The target is a bacterial SH3 domain-containing protein.

Target sequence: MKLVSGALARTTSGLNLRSEPRVTDGNIVAVLVKDALAWAVADPAGLWVKVRANGWTVDGKTLYFEADTRSGVKATVRQPAALVYEGEPDPGGWRRASLVGYVSTGYLTVVDGPA

Starting antibody Fv, with heavy (HC) and light (LC) chains each numbered sequentially: VH: DVQLQESGPSLVKPSQTLSLTCSVTGDSISKGYSSWIRKFPGNRLEYMGYVDKNGNTYYNPSLKSRISITRDTSKNQYYLDLNSVTTEDTATYYCANKGLKYWGQGTLVTVSA VL: DIVLTQSPATLSVTPGNSVSLSCRASQSIDTFLHWYQQKSHESPRLLIKAASIRLSGIPSRFSGSGSGTDFTLSINSVETEDFGMYFCQQGIKPNLTFGGGTKLEIK

Modelled complex:
Amino acid sequence: MKLVSGALARTTSGLNLRSEPRVTDGNIVAVLVKDALAWAVADPAGLWVKVRANGWTVDGKTLYFEADTRSGVKATVRQPAALVYEGEPDPGGWRRASLVGYVSTGYLTVVDGPA
Amino acid sequence: DVQLQESGPSLVKPSQTLSLTCSVTGDSISKGYSSWIRKFPGNRLEYMGYVDKNGNTYYNPSLKSRISITRDTSKNQYYLDLNSVTTEDTATYYCANKGLKYWGQGTLVTVSA
Amino acid sequence: DIVLTQSPATLSVTPGNSVSLSCRASQSIDTFLHWYQQKSHESPRLLIKAASIRLSGIPSRFSGSGSGTDFTLSINSVETEDFGMYFCQQGIKPNLTFGGGTKLEIK
């Protein structure tokens, strides 16, 4: 399957999520763990693809795969202002959130194509 | 601003159903989680459960056979029903939302013959 | 159930002095511990979420620390308005539990 807009991809290593499609010291907004899932939100441009990683957070410092497990850390958040929150906190303080940014295409494997 | 207010009877007899209403203003209950908490004499707090934005519920296992939390989004109200009460259910009952940030004033319910 | 043990049960302090309140969990709850204040005849007030994040409008003299099983709420230079009950609460599992409370009172 090809890495195109709408595809679900999995990281093959720890992978920097960047605010711009280039490497600079100040543009890492988060670090995705190996095997993190992310949606391609546009077609790749050169070596870069824009992705969205969805999850849950309480403290804005860690994005988790599921609110109930507390295992399976999805991303370490470097720039908390990059989080986009969805809805209200649950009674435990968990809130759905997402990160959008650019990753290198060389560290992704396509898991599922666009619907 | 968000405000919550509990209402209902202050005295309930053993074996009856305790029924309370939480009236919410300043925000819609259809967007989040609507919780009930109680505080027993002696300052022990117990989380009772919630109903979420989709109408799904979570109940404390210690209450699961006796508790029902429901809502009416058109009135912006949600409800607690606690069946088969005993004197051990005497407590101050609170409604709360938004990660337990906003709480009602609390209402004391006494269970006594 | 995750048991939260607060100590001491009562803490007497002269205004202007600093105090620390302890909350210990029966198993790891990472940083998902919240602190509440409840004064007489009032509802609980959320002070600190996720062990260390002070809510907007909470005075800077309040701070929280800890992770895993051992948590502390610190009040630097206690003021007369700070007296009352303090509760910790775990948010890691849906069956939320509260600690037994610490009463902060004037010495």

All structures and outcomes here come from computational prediction, not from experiments.

## Mutant 1: HC K98I/LC G91Y

HC K98, in CDR-H3, forms a salt bridge with target E88. LC G91, in CDR-L3, hydrogen-bonds through its backbone to target R70 and W94. Predicted binding is reduced, and the starting design stays. The isoleucine lies against target E88 and P89, and the tyrosine against target V58, G92 and W94. This added packing apparently cannot make up for losing the charge pair and those hydrogen bonds.

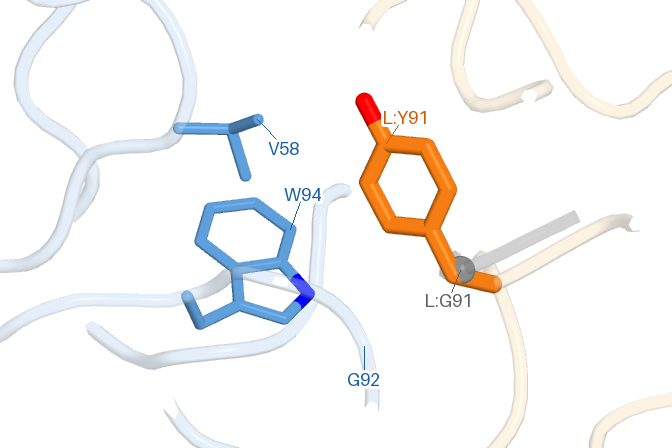
LC G91Y beside target V58, G92 and W94, with the old side chain gray, the new one orange and the target's residues blue. In every panel, a dashed line is a polar contact in that particular model; the text counts only contacts that most of the models share.

## Mutant 2: HC Y33R/LC D30S

HC Y33, in CDR-H1, rests on target P89, D90 and P91, while LC D30, in CDR-L1, only grazes target Y64. Predicted affinity decreases sharply, and the pair is dropped. No reliable binding pose emerges. Aromatic rings pack well against prolines, so replacing the tyrosine with a flexible, charged chain is the likelier cause.

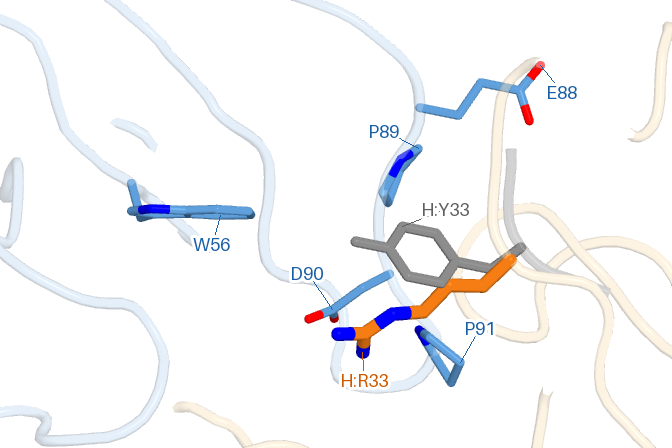
HC Y33R superimposed on the earlier design's pose, near target W56, E88, P89, D90 and P91.

## Mutant 3: HC S35F/LC G91N

HC S35, in CDR-H1, lightly touches target P91, and LC G91 makes backbone hydrogen bonds to target R70 and W94. The combination is expected to hurt badly and is not kept. The complex cannot be modelled with confidence. Phenylalanine may crowd the space around target P91, though the asparagine could also be responsible.

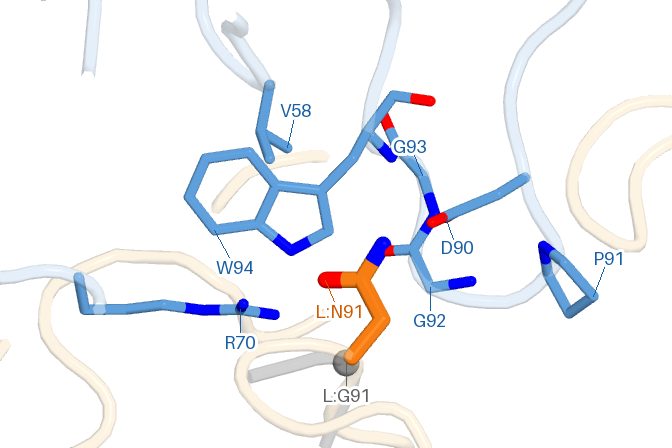
LC G91N placed on the earlier design's pose, among target V58, R70 and the stretch from D90 to W94.

## Mutant 4: HC Y33L/LC A50S/LC K93P

HC Y33 covers target P89 through P91. LC A50, in CDR-L2, skims target V58 and D59, and LC K93, in CDR-L3, skims target R70. These mutations are predicted to impair binding severely, so the starting design remains. The pose becomes uncertain. Leucine lacks the tyrosine's flat face and proline may distort CDR-L3, but their effects cannot be separated.

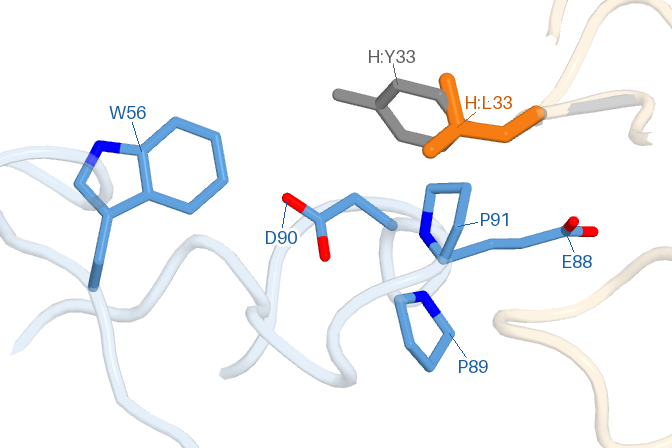
HC Y33L overlaid on the earlier design's pose, with target W56 and E88 through P91.

## Mutant 5: HC K53Y/LC K93G

HC K53, in CDR-H2, has no lasting contact with the target, and LC K93 just reaches target R70. Predicted binding is improved, making this the best design so far.

The tyrosine brushes target R96, and the glycine makes no stable contact. Nearby, LC F32 gains packing with target T69, LC L96 with target G92, and LC Q89 hydrogen-bonds to the backbone of target P91. LC G91 loses its bond to target R70. Removing lysines near two target arginines may ease repulsion, although neither mutation is tested alone.

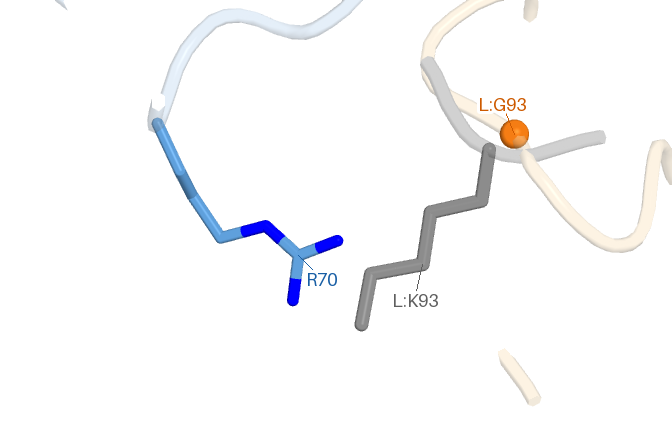
LC K93G next to target R70.

## Mutant 6: HC Y33F/LC I53T/LC G91R

HC Y33 sits on target P89 through P91, LC I53 in CDR-L2 leans on target D59, and LC G91 retains its backbone bond to target W94. Predicted affinity decreases greatly, and none of the three is kept.

Phenylalanine preserves the tyrosine's packing, and arginine forms a salt bridge with target D90. However, threonine no longer holds target D59, the bond to target W94 disappears, and LC L96 leaves target G92. These losses may contribute, but the contacts do not fully explain so large a drop.

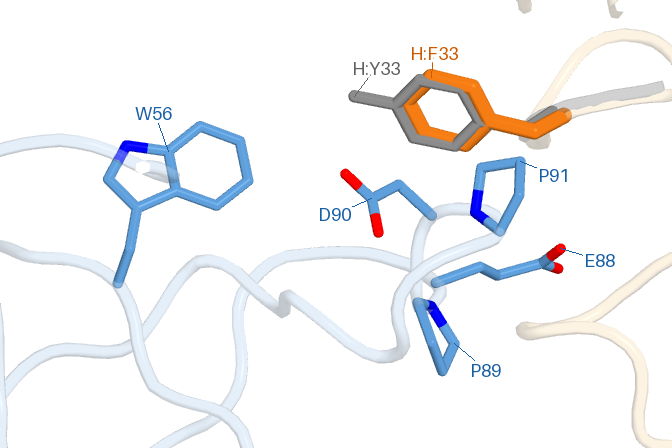
HC Y33F with target W56, E88, P89, D90 and P91.

## Mutant 7: HC Y33N/LC H34I/LC P94D

HC Y33 lies along target P89 through P91, and LC H34, in CDR-L1, hydrogen-bonds to the backbone of target G92. LC P94, in CDR-L3, has no consistent contact. The mutations are predicted to diminish binding greatly and are discarded. No dependable pose remains, plausibly because both the ring and the histidine's hydrogen bond are taken from the same target loop.

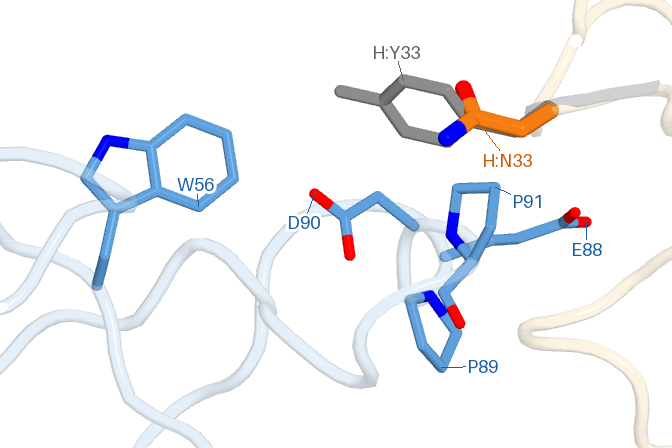
HC Y33N mapped onto the earlier design's pose, beside target W56 and E88 through P91.

## Mutant 8: LC I92K

LC I92, in CDR-L3, now packs against target T69. Predicted binding is essentially unchanged, so mutant 5 remains the best design so far. The lysine gives up that contact and only grazes target W94, suggesting that the isoleucine's packing contributes little here.

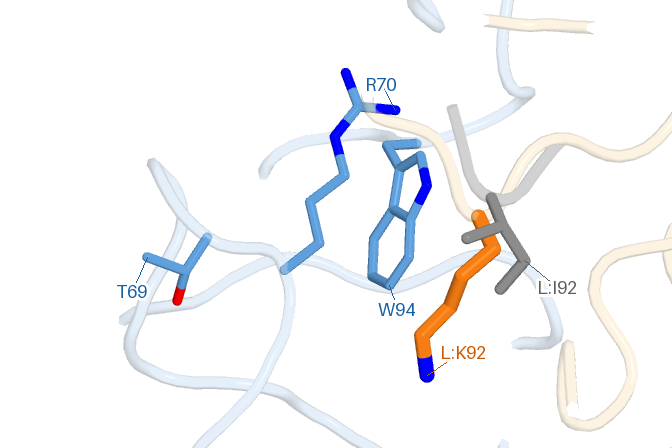
LC I92K near target T69, R70 and W94.

## Mutant 9: LC S52E/G91Y

LC S52, in CDR-L2, makes no steady contact, while the backbone of LC G91 bonds to target W94. The pair is expected to hurt and is set aside.

Glutamate gains a salt bridge with target K61, and tyrosine meets target G92 while keeping the bond to target W94. Two hydrogen bonds to the target backbone vanish, from HC G99 to target P89 and from LC Q89 to target P91. The bulky ring may nudge this loop out of place.

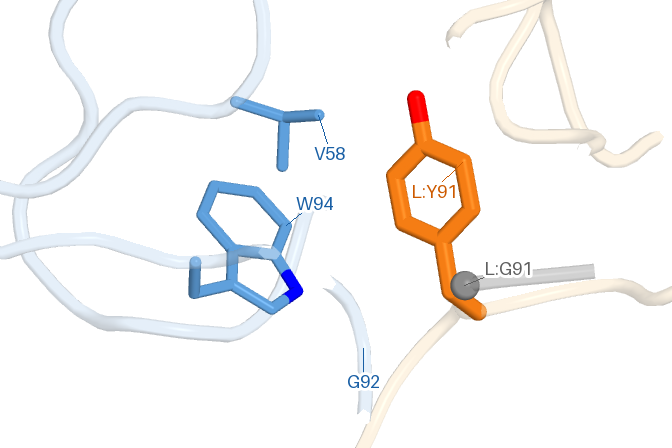
LC G91Y with target V58, G92 and W94.

## Mutant 10: LC D30S

LC D30 makes glancing contact with target Y64 and T69. Predicted affinity stays about the same, and the aspartate is retained. Serine still brushes target Y64. This tolerance points to HC Y33R as the main problem in mutant 2, although the background differs.

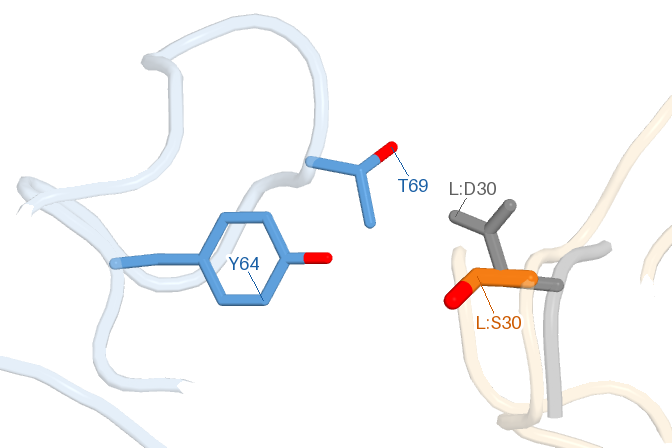
LC D30S beside target Y64 and T69.

## Mutant 11: LC F32V

LC F32, in CDR-L1, presses against target V58, Y64, T69 and W94. The mutation is predicted to boost binding and is carried into the best design so far. Valine keeps only the contacts with target V58 and W94. A compact hydrophobic side chain may let that nonpolar patch sit more comfortably against the antibody, despite touching fewer residues.

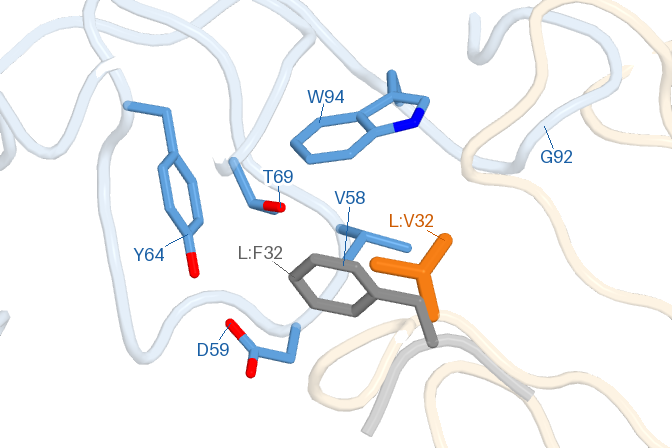
LC F32V among target V58, D59, Y64, T69, G92 and W94.

## Mutant 12: HC Y33R/LC G91S/LC L96I

HC Y33 contacts target P89 through P91, LC G91 bonds to target W94, and LC L96 in CDR-L3 packs against target P91 and G92. Predicted binding is strongly reduced, so mutant 11 stays. No trustworthy pose is found. All three positions face one target loop, and HC Y33R is again a suspect.

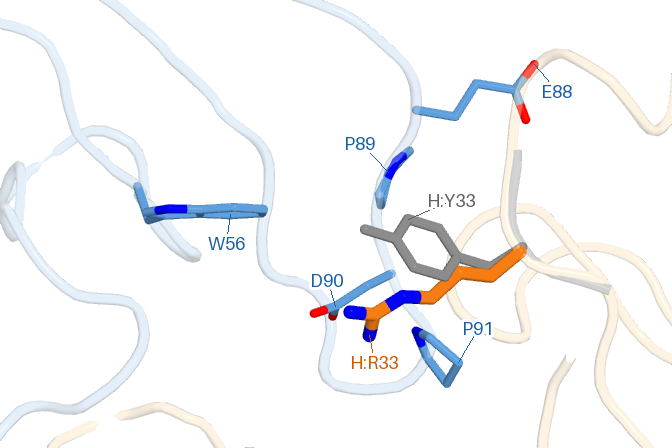
HC Y33R set onto the earlier design's pose, near target W56 and E88 through P91.

## Mutant 13: LC V32Y/G91E

LC V32 nestles against target V58 and W94, and LC G91 makes its backbone bond to that same tryptophan. The pair is predicted to impair binding severely and is dropped. Its placement on the target is unresolved. Tyrosine restores bulk where less seems preferable, and glutamate may be repelled by target D90.

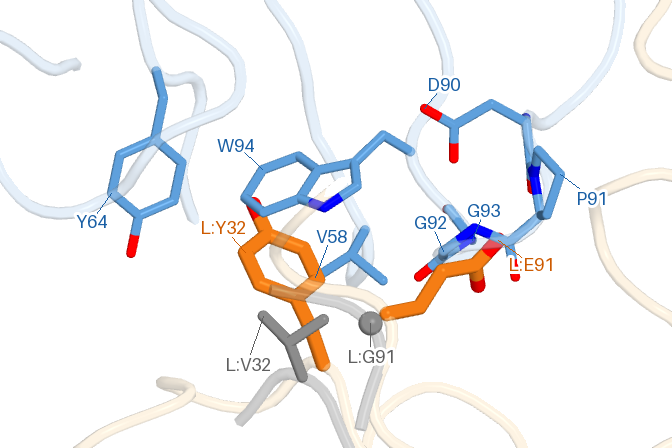
LC V32Y/G91E superimposed on the earlier design's pose, with target V58, Y64 and D90 through W94.

## Mutant 14: LC V32L

LC V32 touches target V58 and W94. Predicted affinity decreases, and valine stays. Leucine keeps both contacts and adds target T69, but LC A50 loses its packing with target V58. Since valine outperforms both leucine and phenylalanine, a larger side chain probably props the surfaces apart.

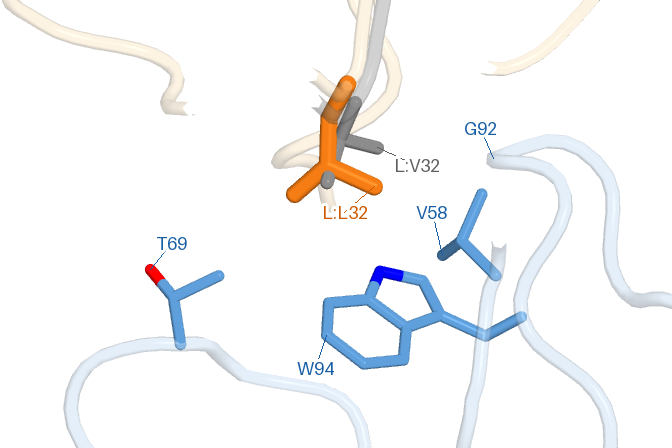
LC V32L against target V58, T69, G92 and W94.

## Mutant 15: LC A50Y/S52T

LC A50 fits against target V58 and D59, and LC S52 just reaches target K61. These mutations are expected to hurt considerably and are not kept.

Tyrosine contacts target V58 and G93 and hydrogen-bonds to the latter's backbone, while threonine has no stable partner. HC Y53 gains a hydrogen bond to target R96. However, LC V32 loses target W94, LC I53 loses target D59, and LC Q89 loses its bond to target P91. The ring probably acts as a wedge.

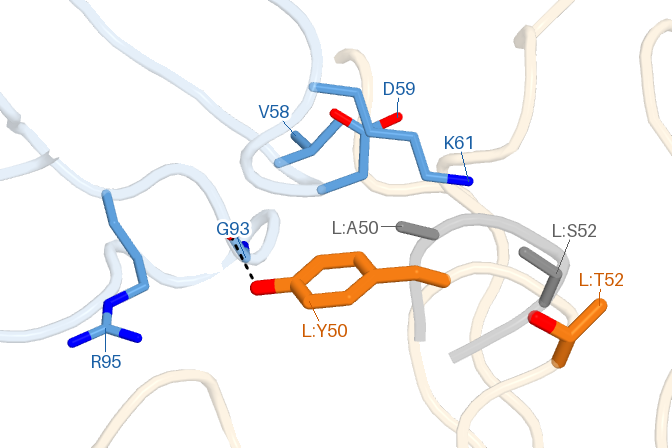
LC A50Y/S52T near target V58, D59, K61, G93 and R95.

## Mutant 16: HC G32K/LC A50S

HC G32, in CDR-H1, lies at the edge of target E88, and LC A50 contacts target V58 and D59. Predicted binding is reduced, leaving mutant 11 as the best design so far.

The new lysine forms a salt bridge with target E88, but HC K98 stops packing against it, so the lysines may compete. Serine still touches target D59 and trades packing with target V58 for a hydrogen bond to its backbone, possibly a poor exchange beside a nonpolar residue.

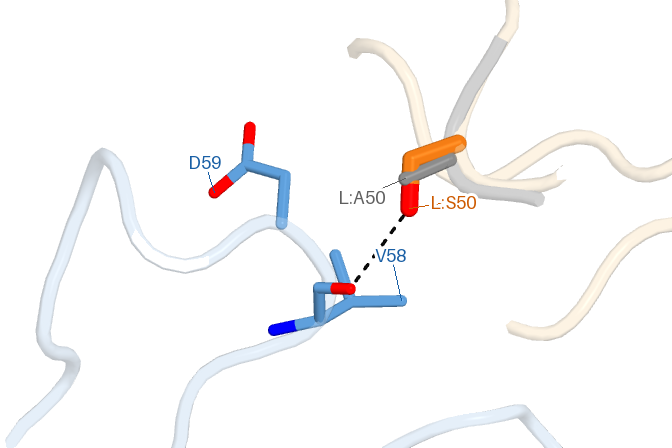
LC A50S with target V58 and D59.

## Mutant 17: LC Q27D/I53Q/G91K

LC Q27, in CDR-L1, grazes target R70, LC I53 rests on target D59, and LC G91 bonds to target W94. Predicted affinity increases, and all three mutations join the best design so far.

Lysine packs along target D90 and G92 and forms a salt bridge with the aspartate. Unlike the arginine in mutant 6, it preserves the backbone bond to target W94. Glutamine stays on target D59 and adds a hydrogen bond to its backbone, while LC D27 has no lasting contact. LC I92 gains packing with target R70 and LC G93 a backbone bond to target D68, though LC L96 leaves target G92. The new polar interactions plausibly explain the gain, but no single mutation can be credited.

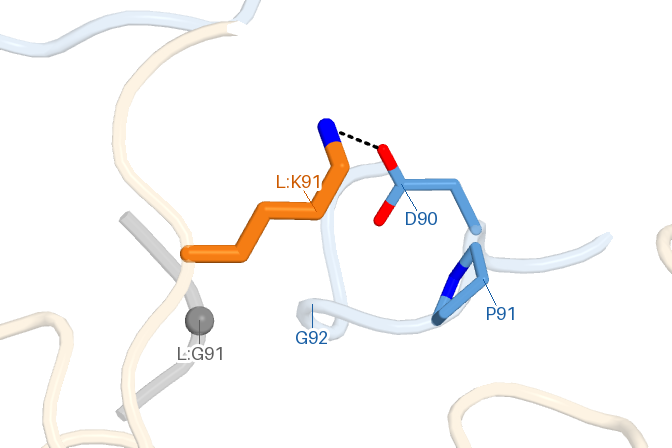
LC G91K beside target D90, P91 and G92.

## Mutant 18: HC G32M/LC I29V/LC K91N

HC G32 is in slight contact with target E88, as is LC I29, in CDR-L1, with target T69. LC K91 engages target D90, G92 and W94. The combination is predicted to diminish binding sharply and is discarded.

Methionine packs against target E88, and valine slips away from target T69. Asparagine keeps target G92 and W94 but loses the salt bridge, and the bond from LC G93 to target D68 also goes. This supports a role for the lysine without isolating it.

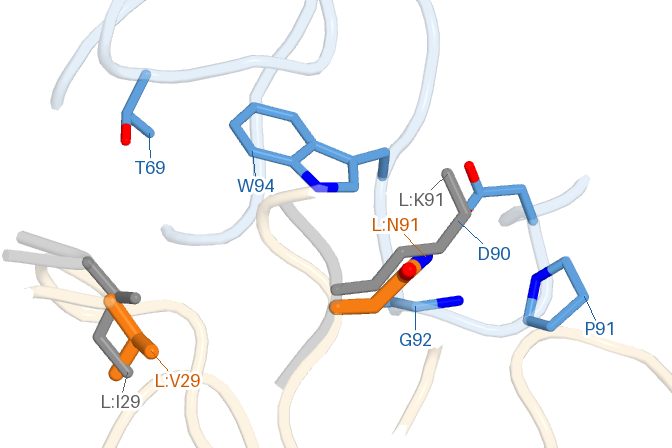
LC K91N/I29V with target T69, D90, P91, G92 and W94.

## Final design and target preferences

The best design overall is mutant 17, carrying HC K53Y and LC Q27D/F32V/I53Q/G91K/K93G. Its interface is modelled confidently, and predicted binding is greatly improved over the start.

Final sequence: VH: DVQLQESGPSLVKPSQTLSLTCSVTGDSISKGYSSWIRKFPGNRLEYMGYVDYNGNTYYNPSLKSRISITRDTSKNQYYLDLNSVTTEDTATYYCANKGLKYWGQGTLVTVSA VL: DIVLTQSPATLSVTPGNSVSLSCRASDSIDTVLHWYQQKSHESPRLLIKAASQRLSGIPSRFSGSGSGTDFTLSINSVETEDFGMYFCQQKIGPNLTFGGGTKLEIK

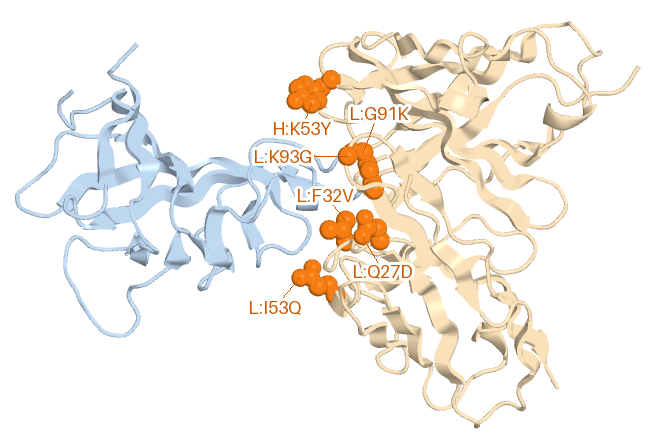
The whole final complex, with the target pale blue, the binder pale orange and side chains that differ from the start as orange spheres.

The predictions favor an aromatic and aliphatic cradle for target P91, built from HC Y33, Y47, Y50 and L100 and LC L96. Every mutant replacing HC Y33 fares far worse, though each carries other changes. Around this cradle, the favored design pairs HC K98 with target E88 and LC K91 with target D90, and keeps hydrogen bonds from LC H34 to target G92 and from the LC K91 backbone to target W94.

At target V58 and W94, the predictions favor small nonpolar side chains: valine at LC 32, the best-isolated result, and apparently alanine at LC 50. Target D59 accepts hydrogen bonds from LC T31 and Q53. LC 30 and 92 each tolerate the one substitution tested alone.

The predictions argue against bulk at LC 32 and 50, against aromatic or acidic residues at LC 91, and against gaining a salt bridge at the cost of existing packing or backbone hydrogen bonds.